Questions on a minibinder for a pRiA4b Orf3-like protein

The target is a plasmid pRiA4b Orf3-like domain-containing protein from Flavobacteriales.

Target sequence: MIYRIRVVLDFKEDVIRDLEIDQNASFEDLHFTILKHFGLDNKELASFFISDENWTQGEEIFLQNYDENLNQMMMKNISLKSLSTRSMNYLYVYDYLKLWTFFIEIVEESKKILGENYPKKIYEYGSVPNEPPKKTFNSNLKNDDSEFNLDDEDDFLDFY

Starting minibinder, the first reference: SYLRRYFEENADQLSPRLREEVRELLREEAGPDYDPNDGAARAQAILEEIMASDASPEFKRIMLYVLGHIRISAYFASLR

Structure prediction before any mutation:
């Protein structure tokens, strides 16, 4: 069986690529397929996040192991089928500086066509921009009138 | 955690001011009054400074991962 996967670039204009891929392919295979069909090189950090119909950021699927002592979900070890019972929706980020961001949905399951090679692109709409839109973060939403932070703060410094 | 320990063991690659900015951001991110937009803006500015520095490629990559997640989380929260 194969999945039809819709990949939508987070951009002001519609940029869409639909892919057909084996359901037993890894998230790493999907990662490479997305890069290929969006014209992105394979030199930067990337992550998937399990998501939902509201596009809420969920559990991360890592391209690369940053802590050998943690049991992290790794793209190379996780098949698309194994997570499809939890979610049909994923967020994908490529390049943690530029933040190429994609909305991903498993939209269809079908039989392989004899003689066809997978993965393959089966639908294309819009042109991929040279750079993603800049992500602007405005720090003036709340006034910070404290020269020295005198609040009671617990020293909890924990990375996921 | 491993990433926190790695940062503290390698923070000498940053100026004293910049390492303290990283510590303050990470402490505030864990706190109750954290503003994600402010945190993401600070993470961006810190990353630009780190990437322009003489820090090792490995240290830059780890900081990109750590501070990049602050920016990613703020961005996805802003979409709702």
């Amino acid at each position: 069986m194969i999945y039809r996967i819709r990949v939508v670039l987070d951009f002001k204009e519609d940029v869409i690529r639909d892919l057909e891929i084996d359901q037993n392919a890894s998230f790493e295979d999907l990662h490479f397929t997305i890069l290929k069909h969006f014209g992105l090189d394979n030199k930067e950090l990337a992550s998937f996040f399990i998501s939902d119909e509201n596009w809420t950021q969920g559990e991360e699927i890592f391209l690369q192991n940053y802590d050998e002592n943690l049991n992290q979900m790794m793209m190379k070890n996780i098949s698309l089928k194994s997570l499809s019972t939890r979610s049909m929706n994923y967020l994908y980020v490529y390049d943690y500086l530029k933040l190429w961001t994609f909305f991903i949905e498993i939209v269809e399951e079908s039989k392989k066509i004899l003689g066809e090679n997978y993965p393959k692109k089966i639908y294309e709409y819009g042109s991929v921009p040279n750079e993603p839109p800049k992500k602007t973060f405005n720090s003036n939403l709340k006034n910070d009138d404290s020269e020295f932070n005198l609040d009671d703060e617990d020293d909890f410094l924990d990375f996921y | 955690s491993y990433l926190r320990r790695y940062f503290e063991e390698n923070a000498d690659q940053l100026s004293p001011r910049l390492r303290e900015e990283v510590r303050e951001l990470l402490r505030e991110e864990a706190g109750p009054d954290y503003d994600p937009n402010d945190g993401a803006a600070r993470a961006q500015a810190i990353l630009e400074e780190i990437m322009a520095s003489d820090a090792s490629p490995e240290f830059k990559r780890i900081m990109l991962y750590v501070l990049g997640h602050i920016r990613i989380s703020a961005y996805f929260a802003s979409l709702r």

Everything said here about structure and binding comes from computed models, and no experiment has checked any of it.

Binder residue 80 is at the chain's end, in a loop after helix 4. In the reference it is an arginine that only grazes the target's Asn54, Thr56 and Gln57. What does the mutation arginine 80 to glutamine do? It is favored by the calculation, and this design becomes the reference. The glutamine side chain hydrogen-bonds to the backbone of target Asn54 and Trp55 and to Thr56. A plausible reason is that a shorter, uncharged polar group suits this polar loop better than a long charged one.

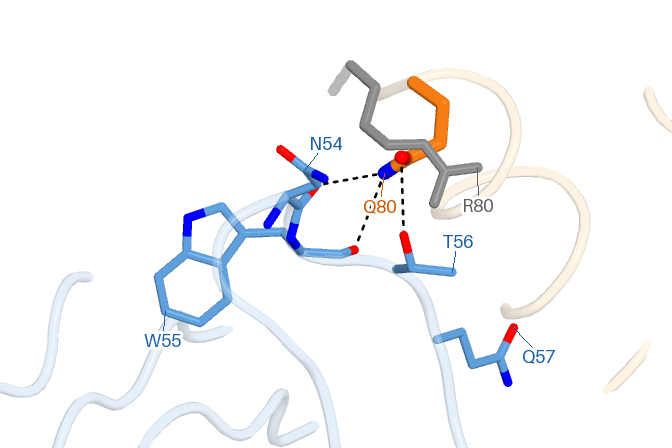
Arginine 80 to glutamine, with the old side chain in gray, the new one in orange and target residues Asn54, Trp55, Thr56 and Gln57 in blue. These views use one predicted model apiece and draw its polar contacts as dashes; some don't hold up in repeat predictions, and the text doesn't count them.

Glutamine 44, in the binder's helix 3, lies at the margin and makes only slight contact with target Phe137. Does the mutation glutamine 44 to arginine improve on that? Predicted binding is essentially unchanged, so the reference stays. Arginine 44 finds no lasting contact with the target, while the pose shifts and binder Ser78 moves against Phe137. Since the old contact was so slight, there was probably little to lose.

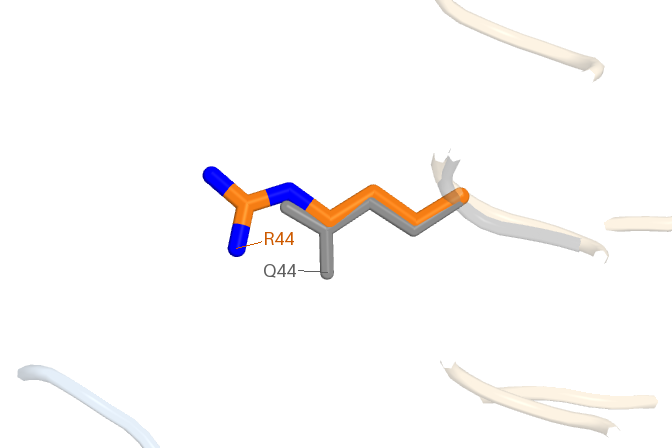
Glutamine 44 to arginine, with the old binder laid onto the new pose and no target residue close enough to be drawn.

Nearby in helix 3, asparagine 37 rests against target Phe137. How does the design fare with asparagine 37 to aspartate, a swap of similar size that adds a negative charge? The calculation is neutral, and the reference is kept. Aspartate 37 has only light contact with Phe137 and Asn138, and the pose shifts. The contacts alone do not explain why the weaker touch costs nothing.

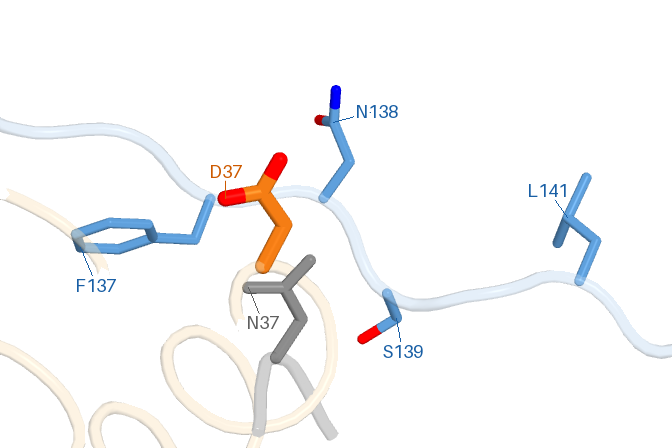
Asparagine 37 to aspartate, near target residues Phe137, Asn138, Ser139 and Leu141.

Tyrosine 2, near the start of helix 1, lies against target Tyr66 and Asp67. If the mutation is tyrosine 2 to phenylalanine, which removes just the hydroxyl, is predicted binding stronger or weaker? Neither, to any clear degree, and the reference does not change. Phenylalanine 2 keeps both contacts. This suggests that the ring matters more here than the hydroxyl.

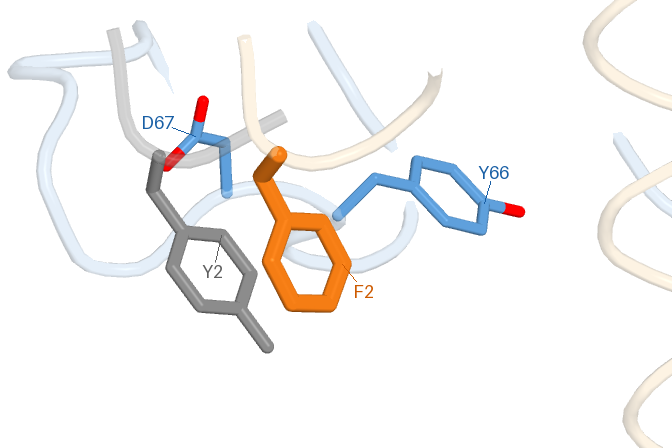
Tyrosine 2 to phenylalanine, beside target residues Tyr66 and Asp67.

In the middle of the interface, on helix 4, tyrosine 65 contacts target Phe62, Tyr66 and Tyr96. Can a flexible, nonpolar chain take its place, through tyrosine 65 to methionine? The result is about level with the reference, which is retained. Methionine 65 holds on to Tyr66 but not to Phe62 or Tyr96, and the pose shifts. Its nonpolar character may offset part of what the lost ring provided.

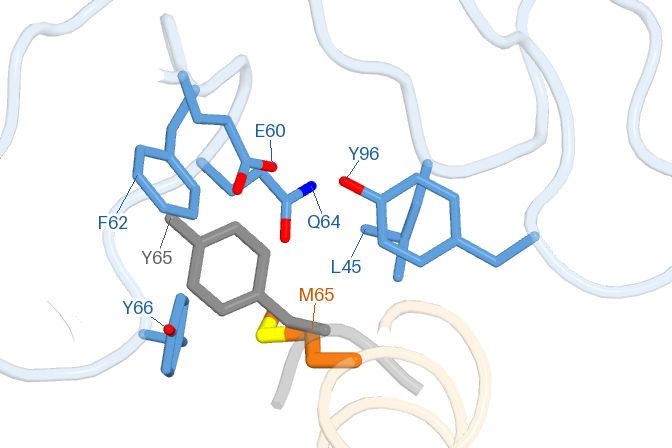
Tyrosine 65 to methionine, with target residues Leu45, Glu60, Phe62, Gln64, Tyr66 and Tyr96.

Now take the same tyrosine, with the same three neighbors, and keep the ring: what follows from tyrosine 65 to phenylalanine? Predicted binding is stronger, and this design is the new reference. Phenylalanine 65 contacts target Leu45, Phe62, Asn65 and Tyr66, giving up Tyr96. The pose shifts, and binder Arg61 gains hydrogen bonds to the backbone of Lys43 and to Tyr66. A ring without a polar hydroxyl probably suits this largely nonpolar patch.

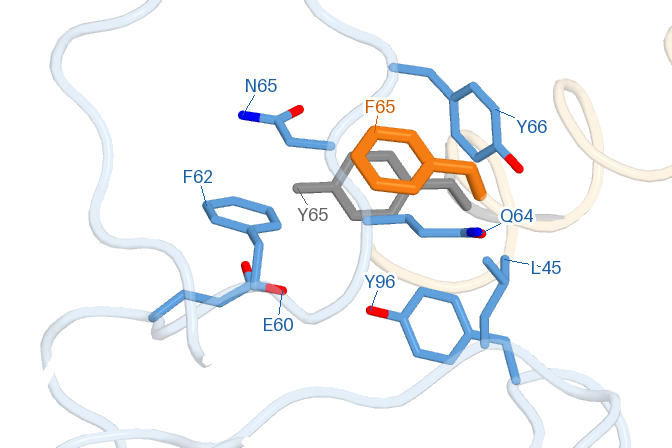
Tyrosine 65 to phenylalanine, with target residues Leu45, Glu60, Phe62, Gln64, Asn65, Tyr66 and Tyr96.

The next design carries two mutations: tyrosine 2 to methionine, and phenylalanine 65 back to tyrosine. In the reference, tyrosine 2 touches target Glu68, and phenylalanine 65 touches Leu45, Phe62, Asn65 and Tyr66. Is the pair an improvement? The calculation disfavors it, and the reference stands. Methionine 2 meets Asp67, tyrosine 65 returns to Phe62, Tyr66 and Tyr96, and Arg61 loses its hydrogen bonds to Lys43 and Tyr66. Restoring the hydroxyl at 65 may account for some or all of the loss; methionine's share cannot be separated.

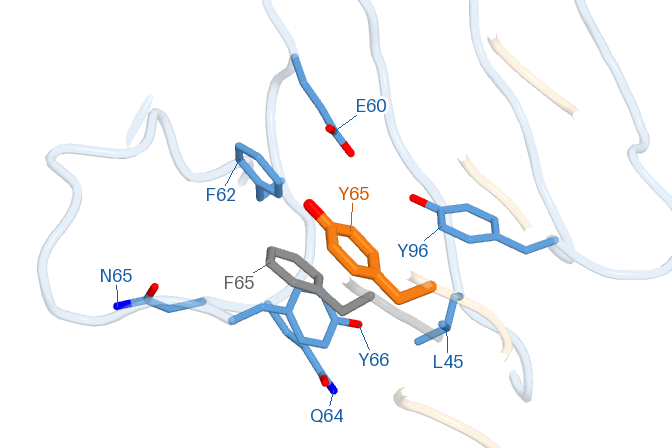
Phenylalanine 65 to tyrosine, with target residues Leu45, Glu60, Phe62, Gln64, Asn65, Tyr66 and Tyr96.

Isoleucine 72 of helix 4 is surrounded by target Phe49, Val93, Tyr96 and Leu99. What should one expect from isoleucine 72 to glutamate? Predicted binding is much weaker, and the reference is unchanged. Glutamate 72 gains a hydrogen bond to Thr101 but keeps only Val93 and Leu99 from the old set, and contacts of binder Leu3 and Arg61 disappear as the pose shifts. The likely reason is that a negative charge is poorly placed among nonpolar side chains.

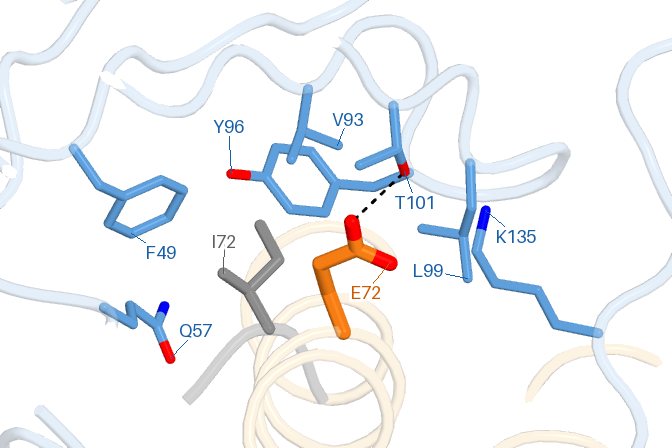
Isoleucine 72 to glutamate, with target residues Phe49, Gln57, Val93, Tyr96, Leu99, Thr101 and Lys135.

One position earlier, arginine 71 hydrogen-bonds to the backbone of target Tyr96 and Leu97 and lies against Leu99 and Phe137. Would a purely nonpolar side chain do better, by way of arginine 71 to leucine? In this setting it is disfavored, and the reference remains in place. Leucine 71 keeps Leu99 and Phe137 but cannot replace the hydrogen bonds, which may be part of the cost. The pose also shifts, and Leu3 loses its contacts with Tyr66 and Asp67.

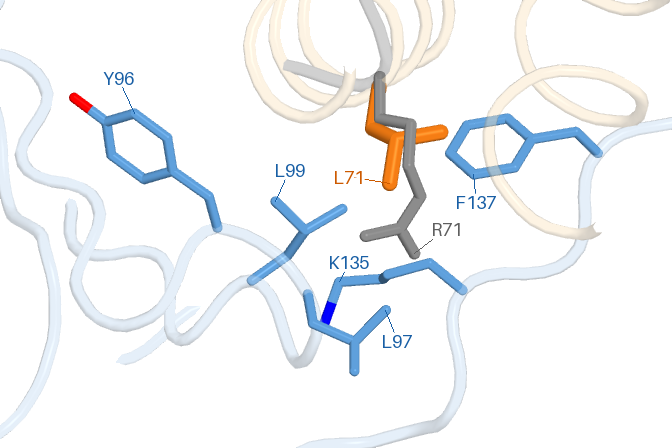
Arginine 71 to leucine, with target residues Tyr96, Leu97, Leu99, Lys135 and Phe137.

Consider two mutations made together: glutamate 28 to leucine, in helix 2 and away from the target, and tyrosine 75 to glutamate, in helix 4. Tyrosine 75 hydrogen-bonds to target Asp10 and also touches Thr101, Lys135 and Phe137. Where does the design land? Roughly level with the reference, which is not replaced. Leucine 28 still touches nothing on the target. Glutamate 75 hydrogen-bonds to Thr101 and sits by Lys135, but also close to the like-charged Asp10. Perhaps these gains and losses cancel, though the pairing hides each mutation's own effect.

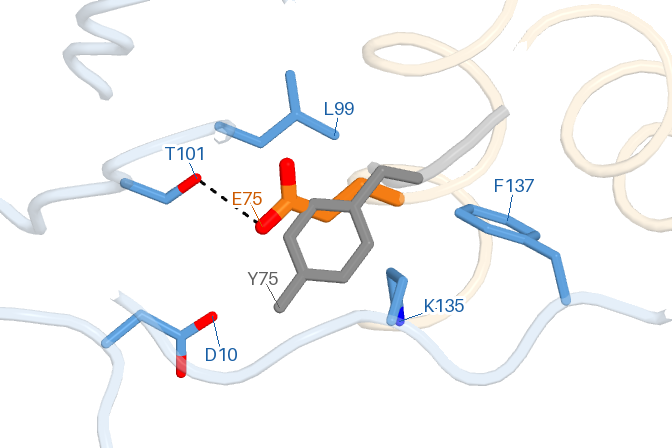
Tyrosine 75 to glutamate, with target residues Asp10, Leu99, Thr101, Lys135 and Phe137.

Back in helix 1, tyrosine 2 lies against target Glu68 in the reference. What happens with tyrosine 2 to histidine, a smaller and more polar ring? Predicted binding is weaker, so the reference is kept. Histidine 2 only skims Tyr66 and Asp67, and binder Arg61 loses its hydrogen bond to the backbone of Lys43. The smaller ring may simply fill this edge less well.

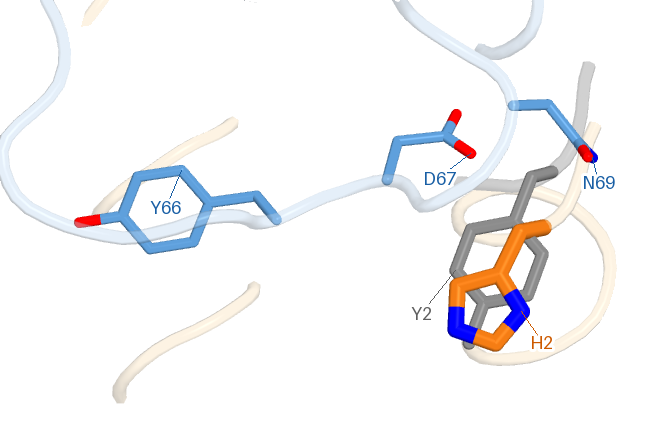
Tyrosine 2 to histidine, with the old binder laid onto the new pose and target residues Tyr66, Asp67 and Asn69.

Serine 73, on helix 4, has only a faint contact with target Gln57. Does a large aromatic help, as in serine 73 to phenylalanine? The calculation sees no real difference, and the reference carries on. Phenylalanine 73 reaches Gln57 and Phe156. However, the pose shifts, Ala41 loses Phe137 and Phe76 loses Thr101. The new contacts may be paid for by those lost elsewhere.

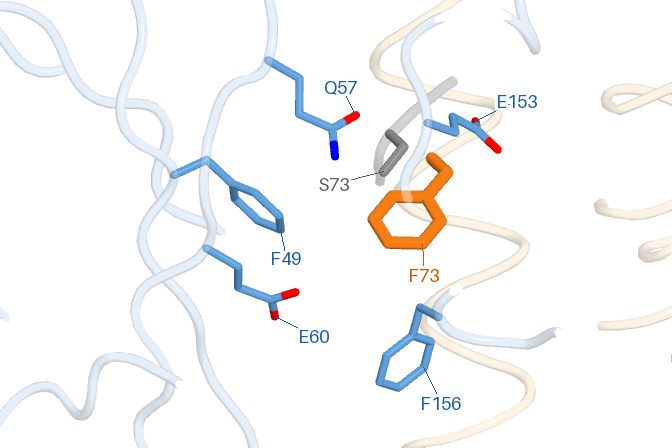
Serine 73 to phenylalanine, with target residues Phe49, Gln57, Glu60, Glu153 and Phe156.

Leucine 64, also on helix 4, nestles against target Leu45, Tyr96 and Leu97. Is there room for a bigger nonpolar group, with leucine 64 to phenylalanine? This mutation is strongly disfavored, and the reference holds. Phenylalanine 64 has little contact with Leu45 and Tyr96 and none with Leu97, while Leu3 and Ala41 also lose contacts as the pose shifts. The ring is probably too bulky for the space.

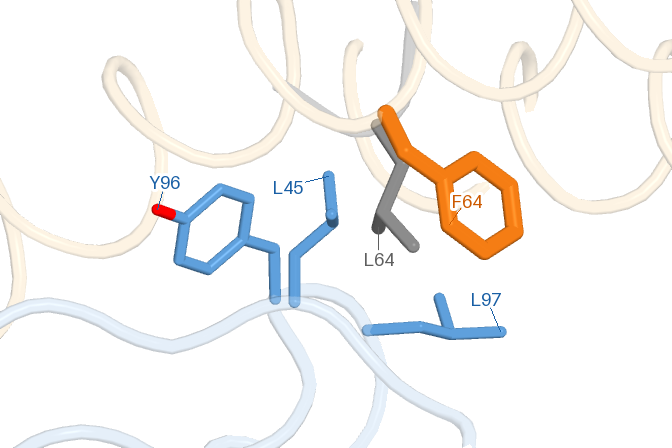
Leucine 64 to phenylalanine, with target residues Leu45, Tyr96 and Leu97.

Suppose arginine 71 to leucine is tried again, now joined by leucine 3 to proline in helix 1. Leucine 3 touches target Tyr66 and Asp67; arginine 71 has its hydrogen bonds to the backbone of Tyr96 and Leu97, plus contact with Leu99 and Phe137. How does the pair compare? It is favored, and it becomes the reference. Proline 3 keeps both old contacts, and leucine 71 meets Leu97, Leu99 and Phe137. Binder Gln44 also gains a hydrogen bond to the backbone of Lys135. Leucine 71 alone was disfavored, so the gain depends on proline 3 or on the combination; the contacts do not show which.

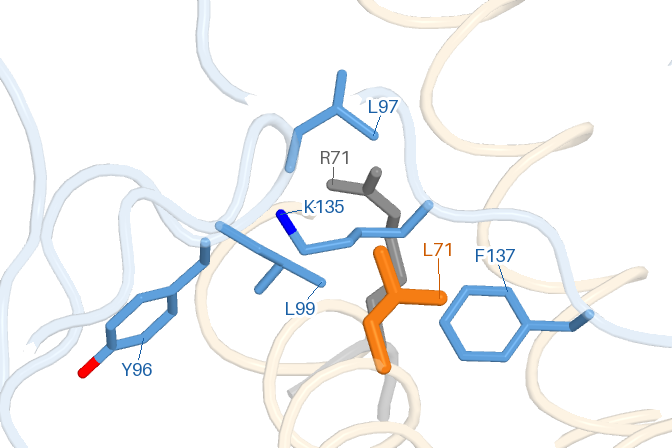
Arginine 71 to leucine, with target residues Tyr96, Leu97, Leu99, Lys135 and Phe137.

Tyrosine 75 hydrogen-bonds to target Asp10 and touches Leu99, Thr101, Lys135 and Phe137. What is the effect of a short acid here, tyrosine 75 to aspartate? Predicted binding barely moves, and the reference is retained. Aspartate 75 forms a salt bridge with Lys135 and a hydrogen bond to Thr101, yet lies near the like-charged Asp10 and loses Phe137. Attraction to the lysine may balance those costs.

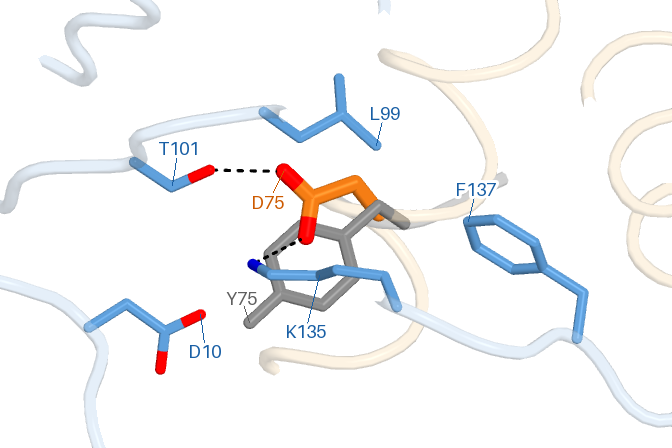
Tyrosine 75 to aspartate, with target residues Asp10, Leu99, Thr101, Lys135 and Phe137.

Aspartate 35 sits in the loop before helix 3, just brushing target Asn140. Does one more carbon matter, in aspartate 35 to glutamate? It makes no clear difference, and the reference stays. Glutamate 35 has no steady contact with the target. With the charge unchanged and so little contact at the outset, a flat result is unsurprising.

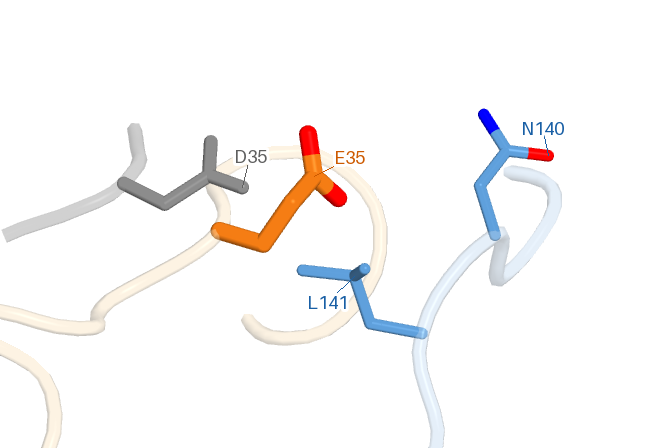
Aspartate 35 to glutamate, with target residues Asn140 and Leu141.

Two mutations again: proline 3 to alanine in helix 1, and alanine 41 to phenylalanine in helix 3. Proline 3 touches target Tyr66 and Asp67, and alanine 41 touches Phe137. Is the pair better than the reference? It comes out about equal, and neither mutation is carried forward. Alanine 3 hydrogen-bonds to Asp67 through its own backbone, and phenylalanine 41 spreads over Phe137, Asn138 and Ser139. Why the added contact brings no gain is unclear, and the two effects cannot be told apart.

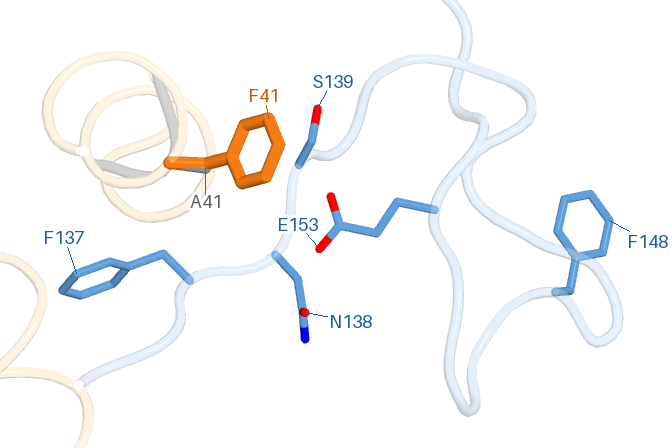
Alanine 41 to phenylalanine, with target residues Phe137, Asn138, Ser139, Phe148 and Glu153.

The best design overall is therefore the one pairing proline 3 with leucine 71, which also carries phenylalanine 65 and glutamine 80. The calculation favors it by a large margin over the starting design.

Best design: SYPRRYFEENADQLSPRLREEVRELLREEAGPDYDPNDGAARAQAILEEIMASDASPEFKRIMLFVLGHILISAYFASLQ

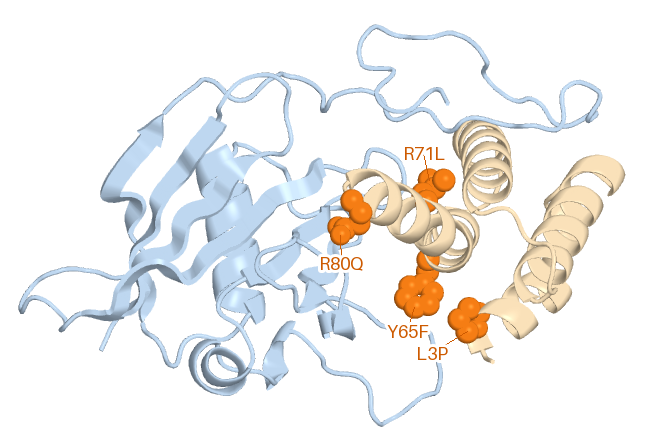
The whole final complex, with the target in pale blue, the binder in pale orange and the side chains that differ from the start as orange spheres.

What does this target want from a binder? The predictions favor a helix 4 that presents nonpolar side chains to the target's nonpolar center. Position 72 wants a nonpolar residue such as isoleucine, and a negative charge there is to be avoided. Position 64 wants leucine, not the bulkier phenylalanine. Position 65 does best with phenylalanine; tyrosine and methionine are predicted to be weaker choices. At the edge, position 80 suits glutamine, which can hydrogen-bond to the loop at Asn54 to Thr56. Position 2 accepts tyrosine or phenylalanine but not histidine, while methionine was seen only alongside another mutation. Leucine at 71 is favored only together with proline 3, so that lesson belongs to the pair. Position 75 tolerates tyrosine or aspartate, and probably glutamate, between Asp10 and Lys135. Mutations at 35, 37, 44 and 73 change little, so new contacts at the margin are no guarantee of stronger predicted binding.